The target was Dps, a bacterial starvation-inducible DNA-binding protein.

Target sequence: MSKIVQQLKQIQADSAVFYIKLHNYHWNVTGMDFHPTHKALEEMYNDMADLMDDVAERVLQIGDKPYVTMKDMLAAAKIKEESATSFDSKTIIKAILPEYEYFLNAFRELSDTANEANDKATIALADEKVANLEKAIWMLKAQLA

Starting minibinder sequence: SNMVNWPDIWFDFWAEQAGEARRTGLDSPEELAYFESQAARYERLAREFDEEFLPEDEVRAGDARRAAVLASN

Structure prediction before any mutation:
């Protein structure tokens, strides 16, 4: 299995776990600003679903097989599930910032690996995600400042 | 695809809270001041996001949209 496929599948597995984690935050946020936080988290998990689909489909386009079971994705993921069920918005933003930074690094590494292999389509995918993640991290940091 | 301007989501909420407080008179002056300060904070963050990532005409469109939200509240 190529290093590019290994990296894409790692991101796929992590995005699946983070998708559920973002839903937990979306369901269980508390405080006066519940509604805007709830809405923003929906945007975040929808973006994560698109990201998951994009990396899985890229694996297929390369001629390999993505993960297809929650069991295999959970076993491969480095992102950990969240079992707590009560959060204010600041707690949520503090928790998700390092996960976004993890994804940013993962896509930067994917772009570097794809560049070494002259894989133009994977470079384009990774660089688009890097740009979007940099925007997200900037906003998350600004909210915490 | 382009990420949603998340600060705008909080801006709209706090602007609406401030408007409701002014219309109903049910909130304390301290609560109204808080809502207004949060709306102002997220207005600045939303414009900063637009300026960093969008062309000038879209920055102007964002400014106009937020002005309309304030005027309606």
């Amino acid at each position: 299995m190529s290093k590019i496929v290994q990296q894409l599948k790692q991101i796929q597995a992590d995005s699946a776990v983070f998708y559920i984690k973002l839903h937990n935050y979306h369901w269980n946020v508390t405080g006066m600003d519940f509604h805007p936080t709830h809405k923003a988290l929906e945007e975040m998990y929808n973006d994560m679903a698109d990201l998951m689909d994009d990396v899985a489909e890229r694996v297929l386009q390369i001629g390999d097989k993505p993960y297809v079971t929650m069991k295999d994705m959970l076993a491969a993921a480095k992102i950990k599930e969240e079992s707590a069920t009560s959060f204010d918005s600041k707690t949520i933003i503090k928790a998700i910032l390092p996960e976004y930074e993890y994804f940013l690094n993962a896509f930067r590494e994917l772009s570097d690996t794809a560049n070494e292999a002259n894989d133009k389509a994977t470079i384009a995918l990774a660089d688009e995600k890097v740009a979007n993640l940099e925007k997200a991290i900037w906003m998350l940091k600004a909210q915490l400042a | 695809s382009n990420m949603v301007n998340w600060p705008d989501i909080w801006f709209d909420f706090w602007a609406e809270q401030a408007g409701e407080a002014r219309r109903t008179g049910l909130d304390s002056p301290e609560e109204l001041a808080y809502f207004e300060s949060q709306a102002a904070r997220y207005e600045r963050l939303a414009r900063e996001f637009d300026e960093e990532f969008l062309p000038e005409d879209e920055v102007r469109a964002g400014d106009a949209r937020r002005a309309a939200v304030l005027a309606s509240n």

All structures, and all verdicts on whether a substitution strengthened, weakened or maintained binding, were computed rather than measured.

The first step was W10Y, in helix 1 of the binder, and its predicted effect on affinity was beneficial. Trp10 had rested against the target's Pro36, Thr37, Ala40 and Gln143. The smaller tyrosine no longer reached Ala40, but it kept the other contacts and formed a hydrogen bond to Thr37. This partly polar patch seemed to suit an aromatic ring tipped with a hydroxyl group. W10Y was carried forward.

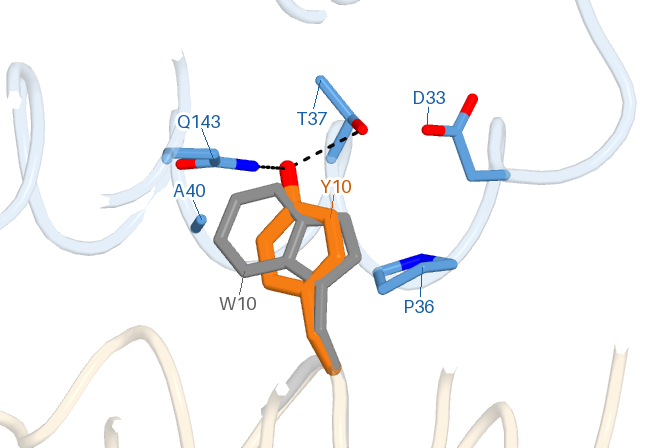
W10Y, with the old side chain in gray, the new one in orange, and target residues Asp33, Pro36, Thr37, Ala40 and Gln143 in blue. The close-ups each come from a single predicted structure, whose polar contacts are dashed; a bond that most other predictions lack is treated as absent in the text.

At the same position, the Y10S variant was predicted to associate with the target less readily than the best design so far. Serine only grazed the target's Pro36, giving up the hydrogen bond to Thr37 and the contact with Gln143. The binder's Met3, Val4 and Trp6 also shifted their contacts. A hydroxyl was apparently of little use without a ring to fill the space and carry it to a partner. Tyr10 stayed.

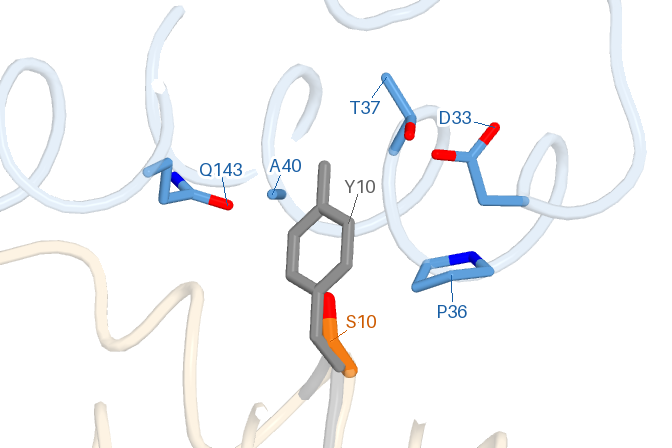
Y10S, shown with target residues Asp33, Pro36, Thr37, Ala40 and Gln143.

The F13Y variant, altered one turn further along helix 1, was expected to bind about as tightly as the best design so far. Phe13 had touched the target's Pro36. Tyrosine kept that contact, reached His35 and made a hydrogen bond to the backbone of Met32. The binder's Trp14 and Tyr34 also met the target's Asp33 and Met32, respectively. These additions brought no clear benefit, perhaps because a hydroxyl must shed water before it can bond across an interface. The substitution was not kept.

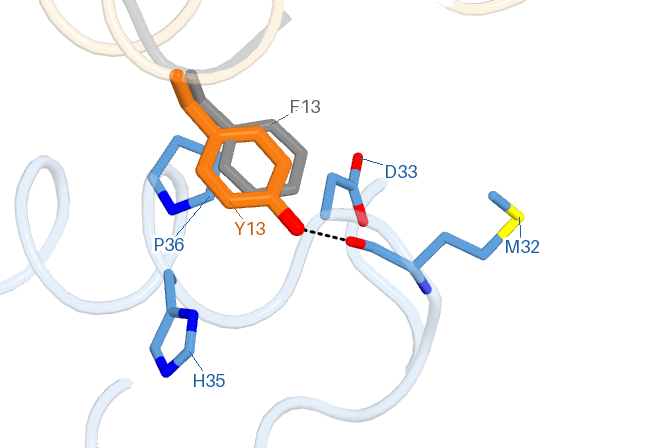
F13Y, shown with target residues Met32, Asp33, His35 and Pro36.

After P7F, also in helix 1, modelled binding was better than that of the best design so far. Pro7 had contacted only the target's Met139, whereas phenylalanine extended across Met139, Ala142 and Gln143. Other contacts were traded: the target's Ala40, for example, now met the binder's Trp6 instead of Ile9. The larger hydrophobic side chain probably helped by covering more of the target's C-terminal helix, though removing proline's backbone constraint may also have mattered. P7F was carried forward with W10Y.

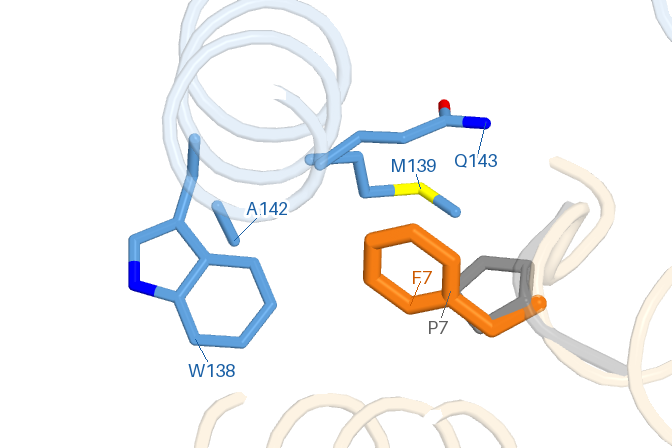
P7F beside target residues Trp138, Met139, Ala142 and Gln143.

The next step evaluated E52K, in helix 2, and the result was a tighter predicted binder than the best design so far. Glu52 had made no lasting contact with the target, but lysine lay against the target's Trp138. Lysine can rest its hydrocarbon stem on an indole ring while its positive charge attracts the ring's electrons, and such a cation–π interaction was a plausible source of the gain. The binder's Tyr42 lost its packing against the target's Gln143. E52K joined W10Y and P7F.

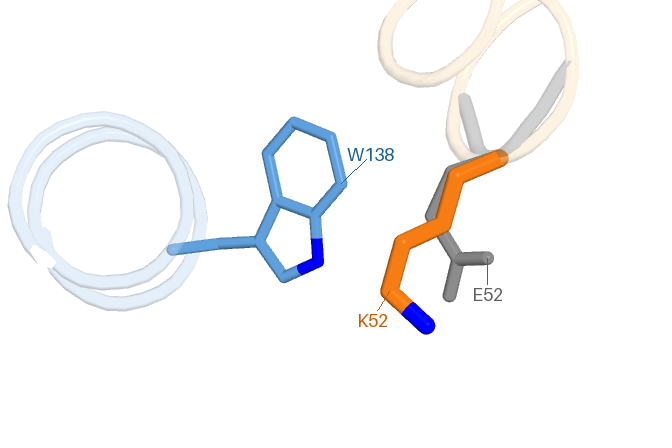
E52K beside the target's Trp138.

When F13Y was introduced into this updated binder, predicted binding stayed about the same. Either ring sat against the target's His35 and Pro36, and this time the hydroxyl made no hydrogen bond to the target. The binder's Trp6 gained contact with the target's Tyr100, while the binder's Phe35 parted from the target's Met32. The hydroxyl had offered no advantage in either background, and Phe13 was retained.

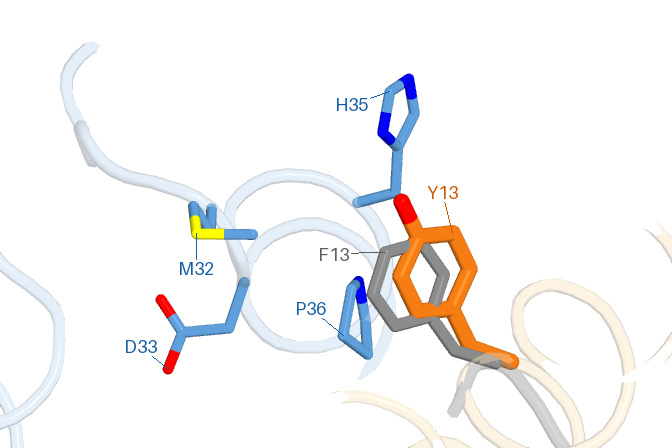
F13Y near target residues Met32, Asp33, His35 and Pro36.

For R65K, in helix 3, no appreciable effect on affinity was expected. Neither arginine nor lysine engaged the target in a sustained way, and the exchange preserved the positive charge. The binder's Tyr42 regained its packing against the target's Gln143, without evident benefit. The substitution was left out.

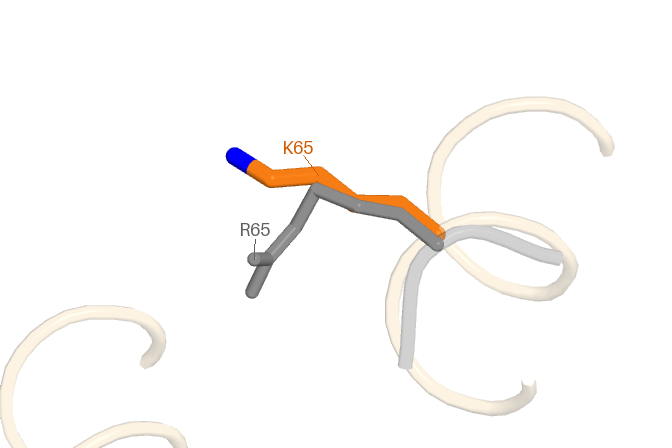
R65K, with no target residue close enough to be drawn.

The K52M variant was modelled as associating with the target less readily than the best design so far. Methionine still lay against the target's Trp138, but the binder's Phe7 and Phe49 lost touch with the target's Ala142 and Lys135, respectively. Methionine is long and flexible like lysine but carries no charge, which made this a useful comparison. With both glutamate and methionine faring worse than lysine, the positive charge appeared to contribute something that contact alone did not. Lys52 stayed.

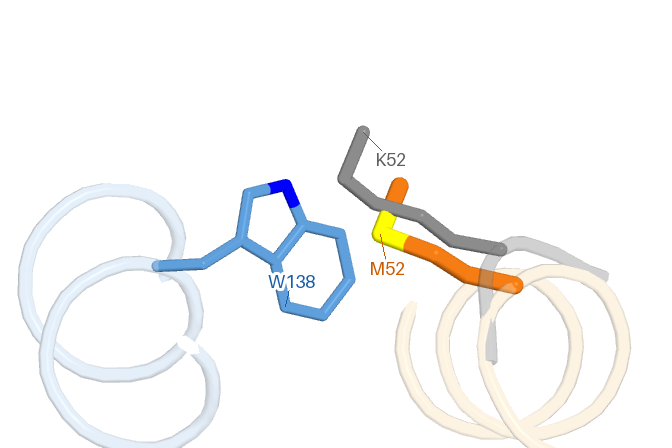
K52M beside the target's Trp138.

With Y42A, in helix 2, the binder was expected to hold the target about as tightly as the best design so far. Tyr42 had formed a hydrogen bond to the target's Gln143, and alanine made no persistent contact. The binder's Phe35 also left the target's Met32, while the binder's Arg41 gained a hydrogen bond to the target backbone at Ala142. Either that new bond compensated or the tyrosine had contributed little. Y42A was not adopted.

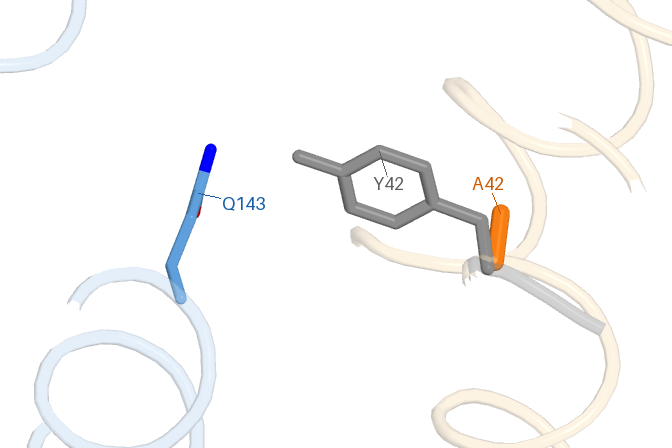
Y42A, shown with the target's Gln143.

Computed binding after E48P was far worse than that of the best design so far. Glu48 had leaned against the target's Trp138, which proline scarcely reached, and the binder's neighboring Phe49 lost its contact with the target's Lys135. Proline lacks the amide hydrogen needed for a helix's backbone hydrogen bonds. The size of the loss therefore suggested a distortion of helix 2 just where it presented side chains to the target. Glu48 was kept.

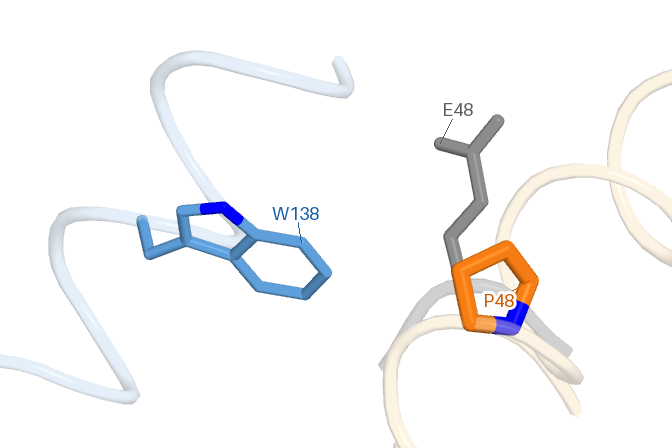
E48P, shown with the target's Trp138.

E20R, in helix 1, was evaluated next and gave about as tight a predicted binder as the best design so far. Neither side chain settled against the target. Even a reversal of charge was tolerated here, as seemed reasonable for a position outside the interface. The substitution was not carried forward.

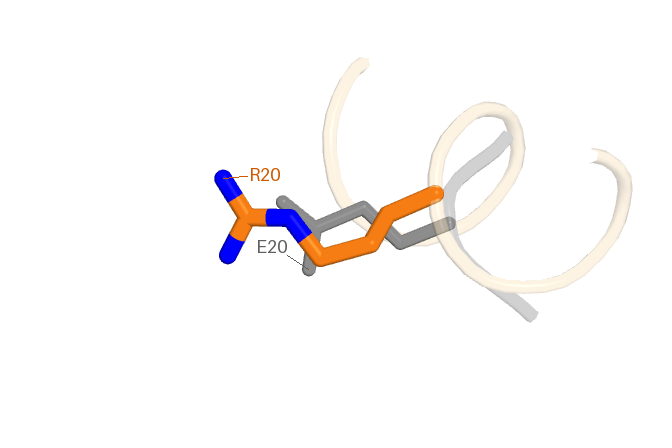
E20R, with no target residue near enough to appear.

When Y10M was introduced, predicted binding weakened greatly. In the best design so far, Tyr10 rested on the target's Pro36 and Thr37 and made hydrogen bonds to Thr37 and Gln143. Methionine preserved the packing but lost the hydrogen bonds, and a new one from the binder's Trp6 to the target's Gln143 did not make up the difference. Taken with the tryptophan and serine results, this suggested that the site favored a rigid ring and a well-placed hydroxyl together. Tyr10 remained.

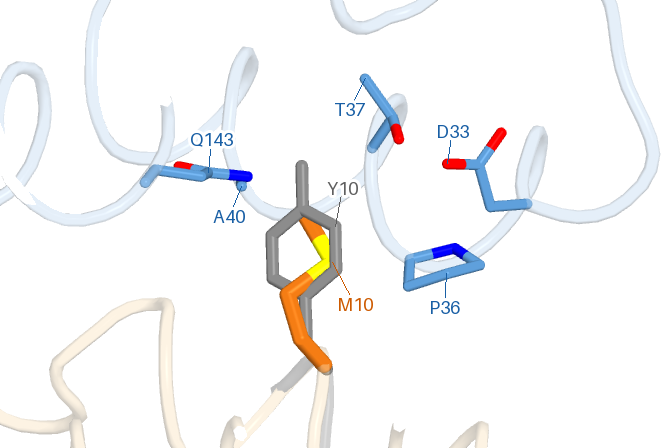
Y10M among target residues Asp33, Pro36, Thr37, Ala40 and Gln143.

The expected effect of F35I, in helix 2, on affinity was negligible. Phe35 had touched Met32 in a loop of the target, and isoleucine found no regular partner. The same contact had disappeared without a clear penalty in the Y42A step and the second F13Y step, so it was probably a minor one. Phe35 was left in place.

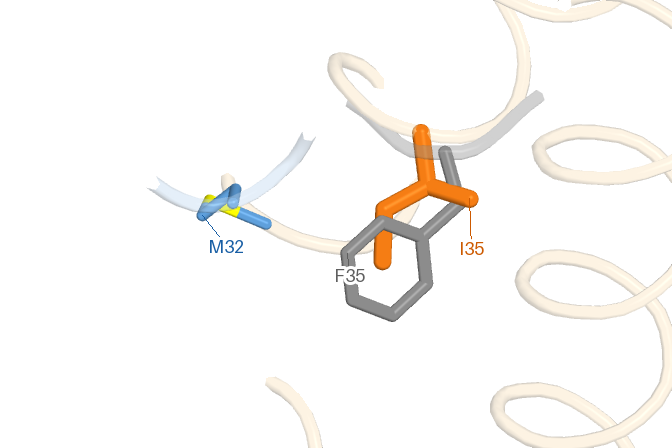
F35I beside the target's Met32.

The I9W variant, altered in helix 1, was predicted to associate less readily than the best design so far. Ile9 had fitted against the target's Pro36, Lys39 and Ala40, and tryptophan exchanged Pro36 for Glu43. The binder's Trp6 and Phe13 gained contacts, but its Met3 and Phe7 lost the target's Met139 and Ala142, respectively, and its Tyr10 lost the hydrogen bond to the target's Gln143. The bulky indole may have nudged the helix into a less favorable seat. Ile9 was retained.

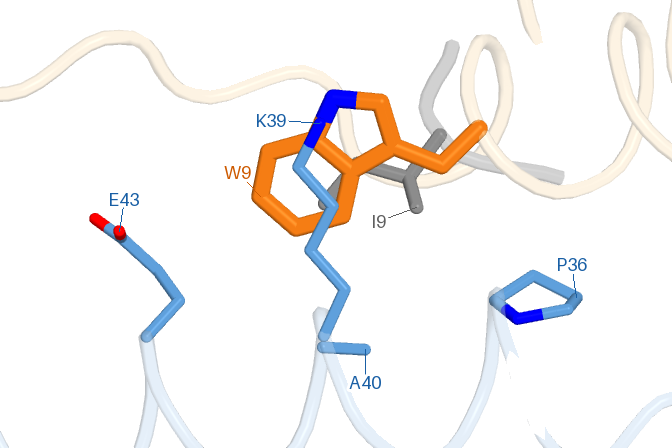
I9W among target residues Pro36, Lys39, Ala40 and Glu43.

The M3L variant, changed in the binder's N-terminal loop, was expected to bind about as tightly as the best design so far. Met3 had lain along the target's Asn132, Lys135, Ala136 and Met139, and leucine kept all of these except Asn132. A hydrophobic side chain of similar size seemed able to do the same job. With nothing gained, Met3 stayed.

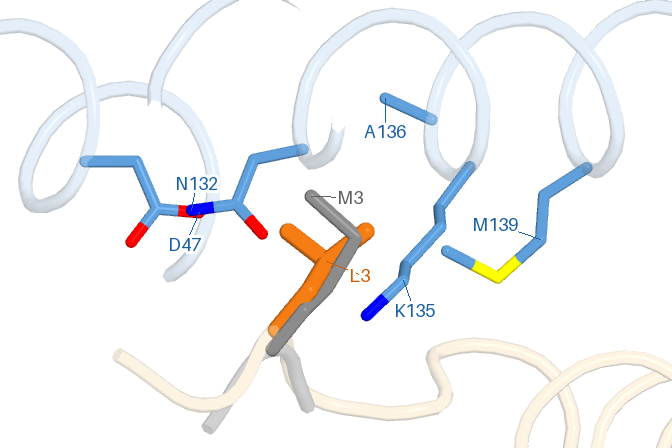
M3L, shown with target residues Asp47, Asn132, Lys135, Ala136 and Met139.

After F53Y, in helix 2, predicted binding was worse than that of the best design so far. Phe53 had contacted the target's Lys135 and Trp138, but tyrosine held only Lys135. The added hydroxyl may have needed room or access to water, drawing the ring away from the tryptophan. An exchange that had been harmless at binder position 13 was thus costly here, and it was not kept.

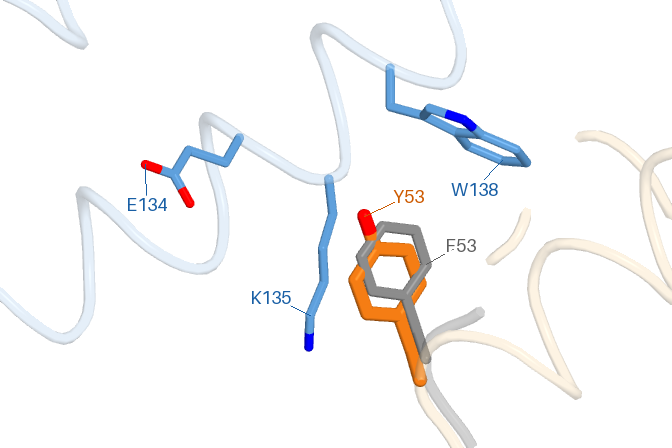
F53Y near target residues Glu134, Lys135 and Trp138.

F53E was evaluated at the same position, and the result was a looser predicted binder than the best design so far. Glutamate stayed against the target's Lys135 and formed a salt bridge with it, but lost Trp138. Contacts elsewhere shifted as they had with I9W, including the loss of the hydrogen bond between the binder's Tyr10 and the target's Gln143. Salt bridges on a protein surface compete with water, and this one apparently could not replace the aromatic packing. Phe53 stayed.

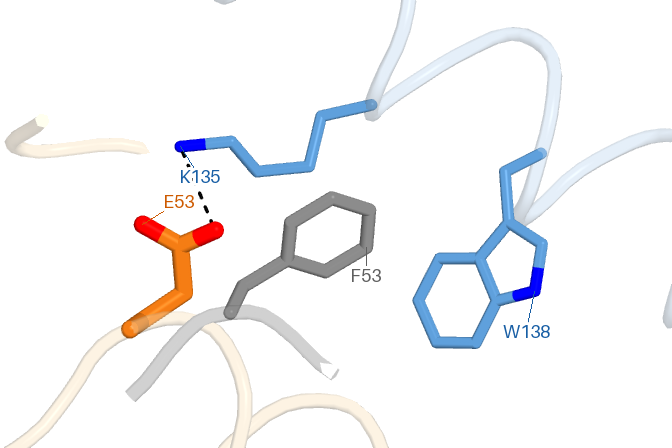
F53E near target residues Lys135 and Trp138.

When F53K was introduced instead, modelled binding weakened sharply. Lysine also lost the target's Trp138, and it placed a positive charge close to the target's Lys135. The binder's Met3, Phe7 and Tyr10 suffered the same losses as with glutamate. Every replacement of Phe53 had given up the tryptophan contact, a likely shared cause of the declines, and charge repulsion plausibly explained why this one was larger. The substitution was discarded.

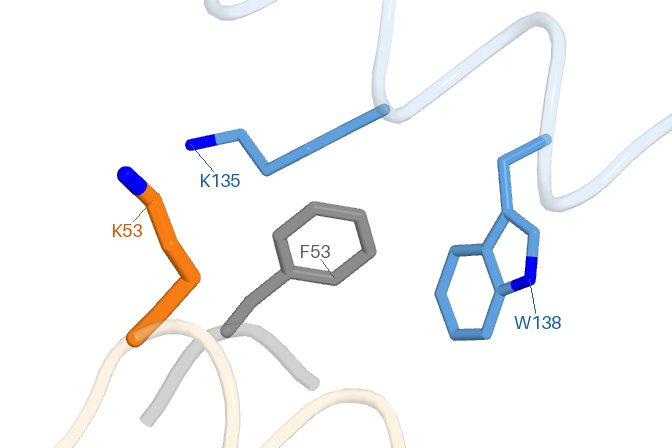
F53K near target residues Lys135 and Trp138.

R65A, in helix 3, had essentially no predicted effect on affinity. Alanine, like arginine, made no sustained contact with the target, and the binder's Tyr42 again settled against the target's Gln143. Together with R65K, this suggested that neither length nor charge at this position mattered much to the interface. R65A was not adopted.

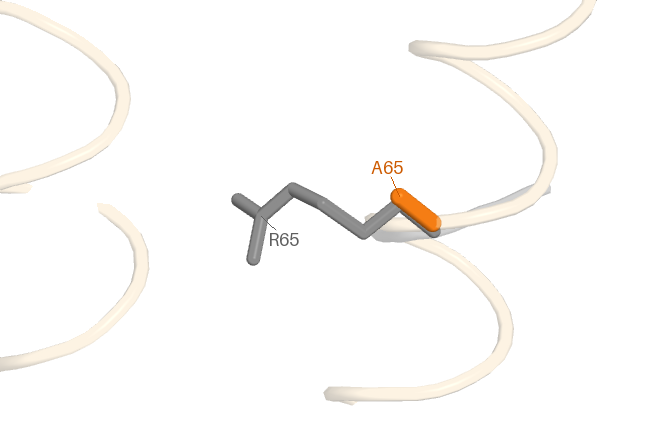
R65A, with no target residue close enough to be shown.

The best design overall carried P7F/W10Y/E52K. It was predicted to bind far better than the starting design, and its interface was modelled with confidence.

Final sequence: SNMVNWFDIYFDFWAEQAGEARRTGLDSPEELAYFESQAARYERLAREFDEKFLPEDEVRAGDARRAAVLASN

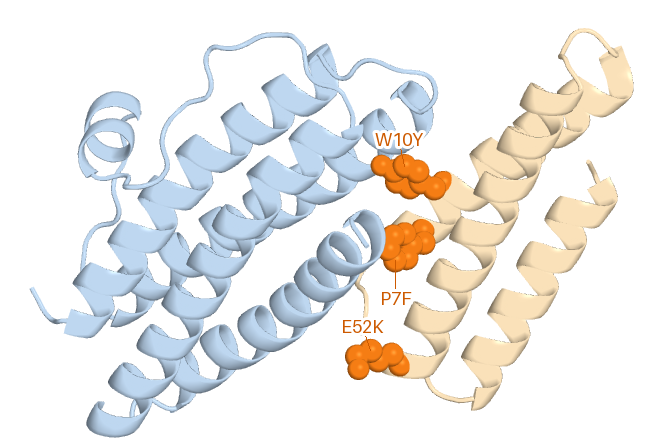
The whole final complex, with the target in pale blue, the binder in pale orange and the side chains of P7F/W10Y/E52K as orange spheres.

Against this target, the predictions favored a largely aromatic binding face with a few precisely placed polar groups. In helix 1, they favored tyrosine at position 10, hydrogen-bonded to the target's Thr37 and Gln143, and phenylalanine at position 7, covering the target's Met139, Ala142 and Gln143. Position 9 did better with isoleucine than with the bulkier tryptophan. In helix 2, they favored surrounding the target's Trp138, with a positively charged lysine at binder position 52, phenylalanine at 53 and a helix-compatible residue such as glutamate at 48. The binder's Trp6 and Phe49 also made broad hydrophobic contacts, and its Trp14 met the target's Met32 and Asp33, but these were never substituted, so their importance was untested.

The substitutions tried at binder positions 3, 13, 20, 35, 42 and 65 made little predicted difference, even when they added or removed a contact. What the predictions disfavored was giving up the ring and its hydrogen bonds at position 10, crowding position 9, putting proline at 48, removing the positive charge at 52, and placing a polar or charged group at 53, above all a positive one beside the target's Lys135.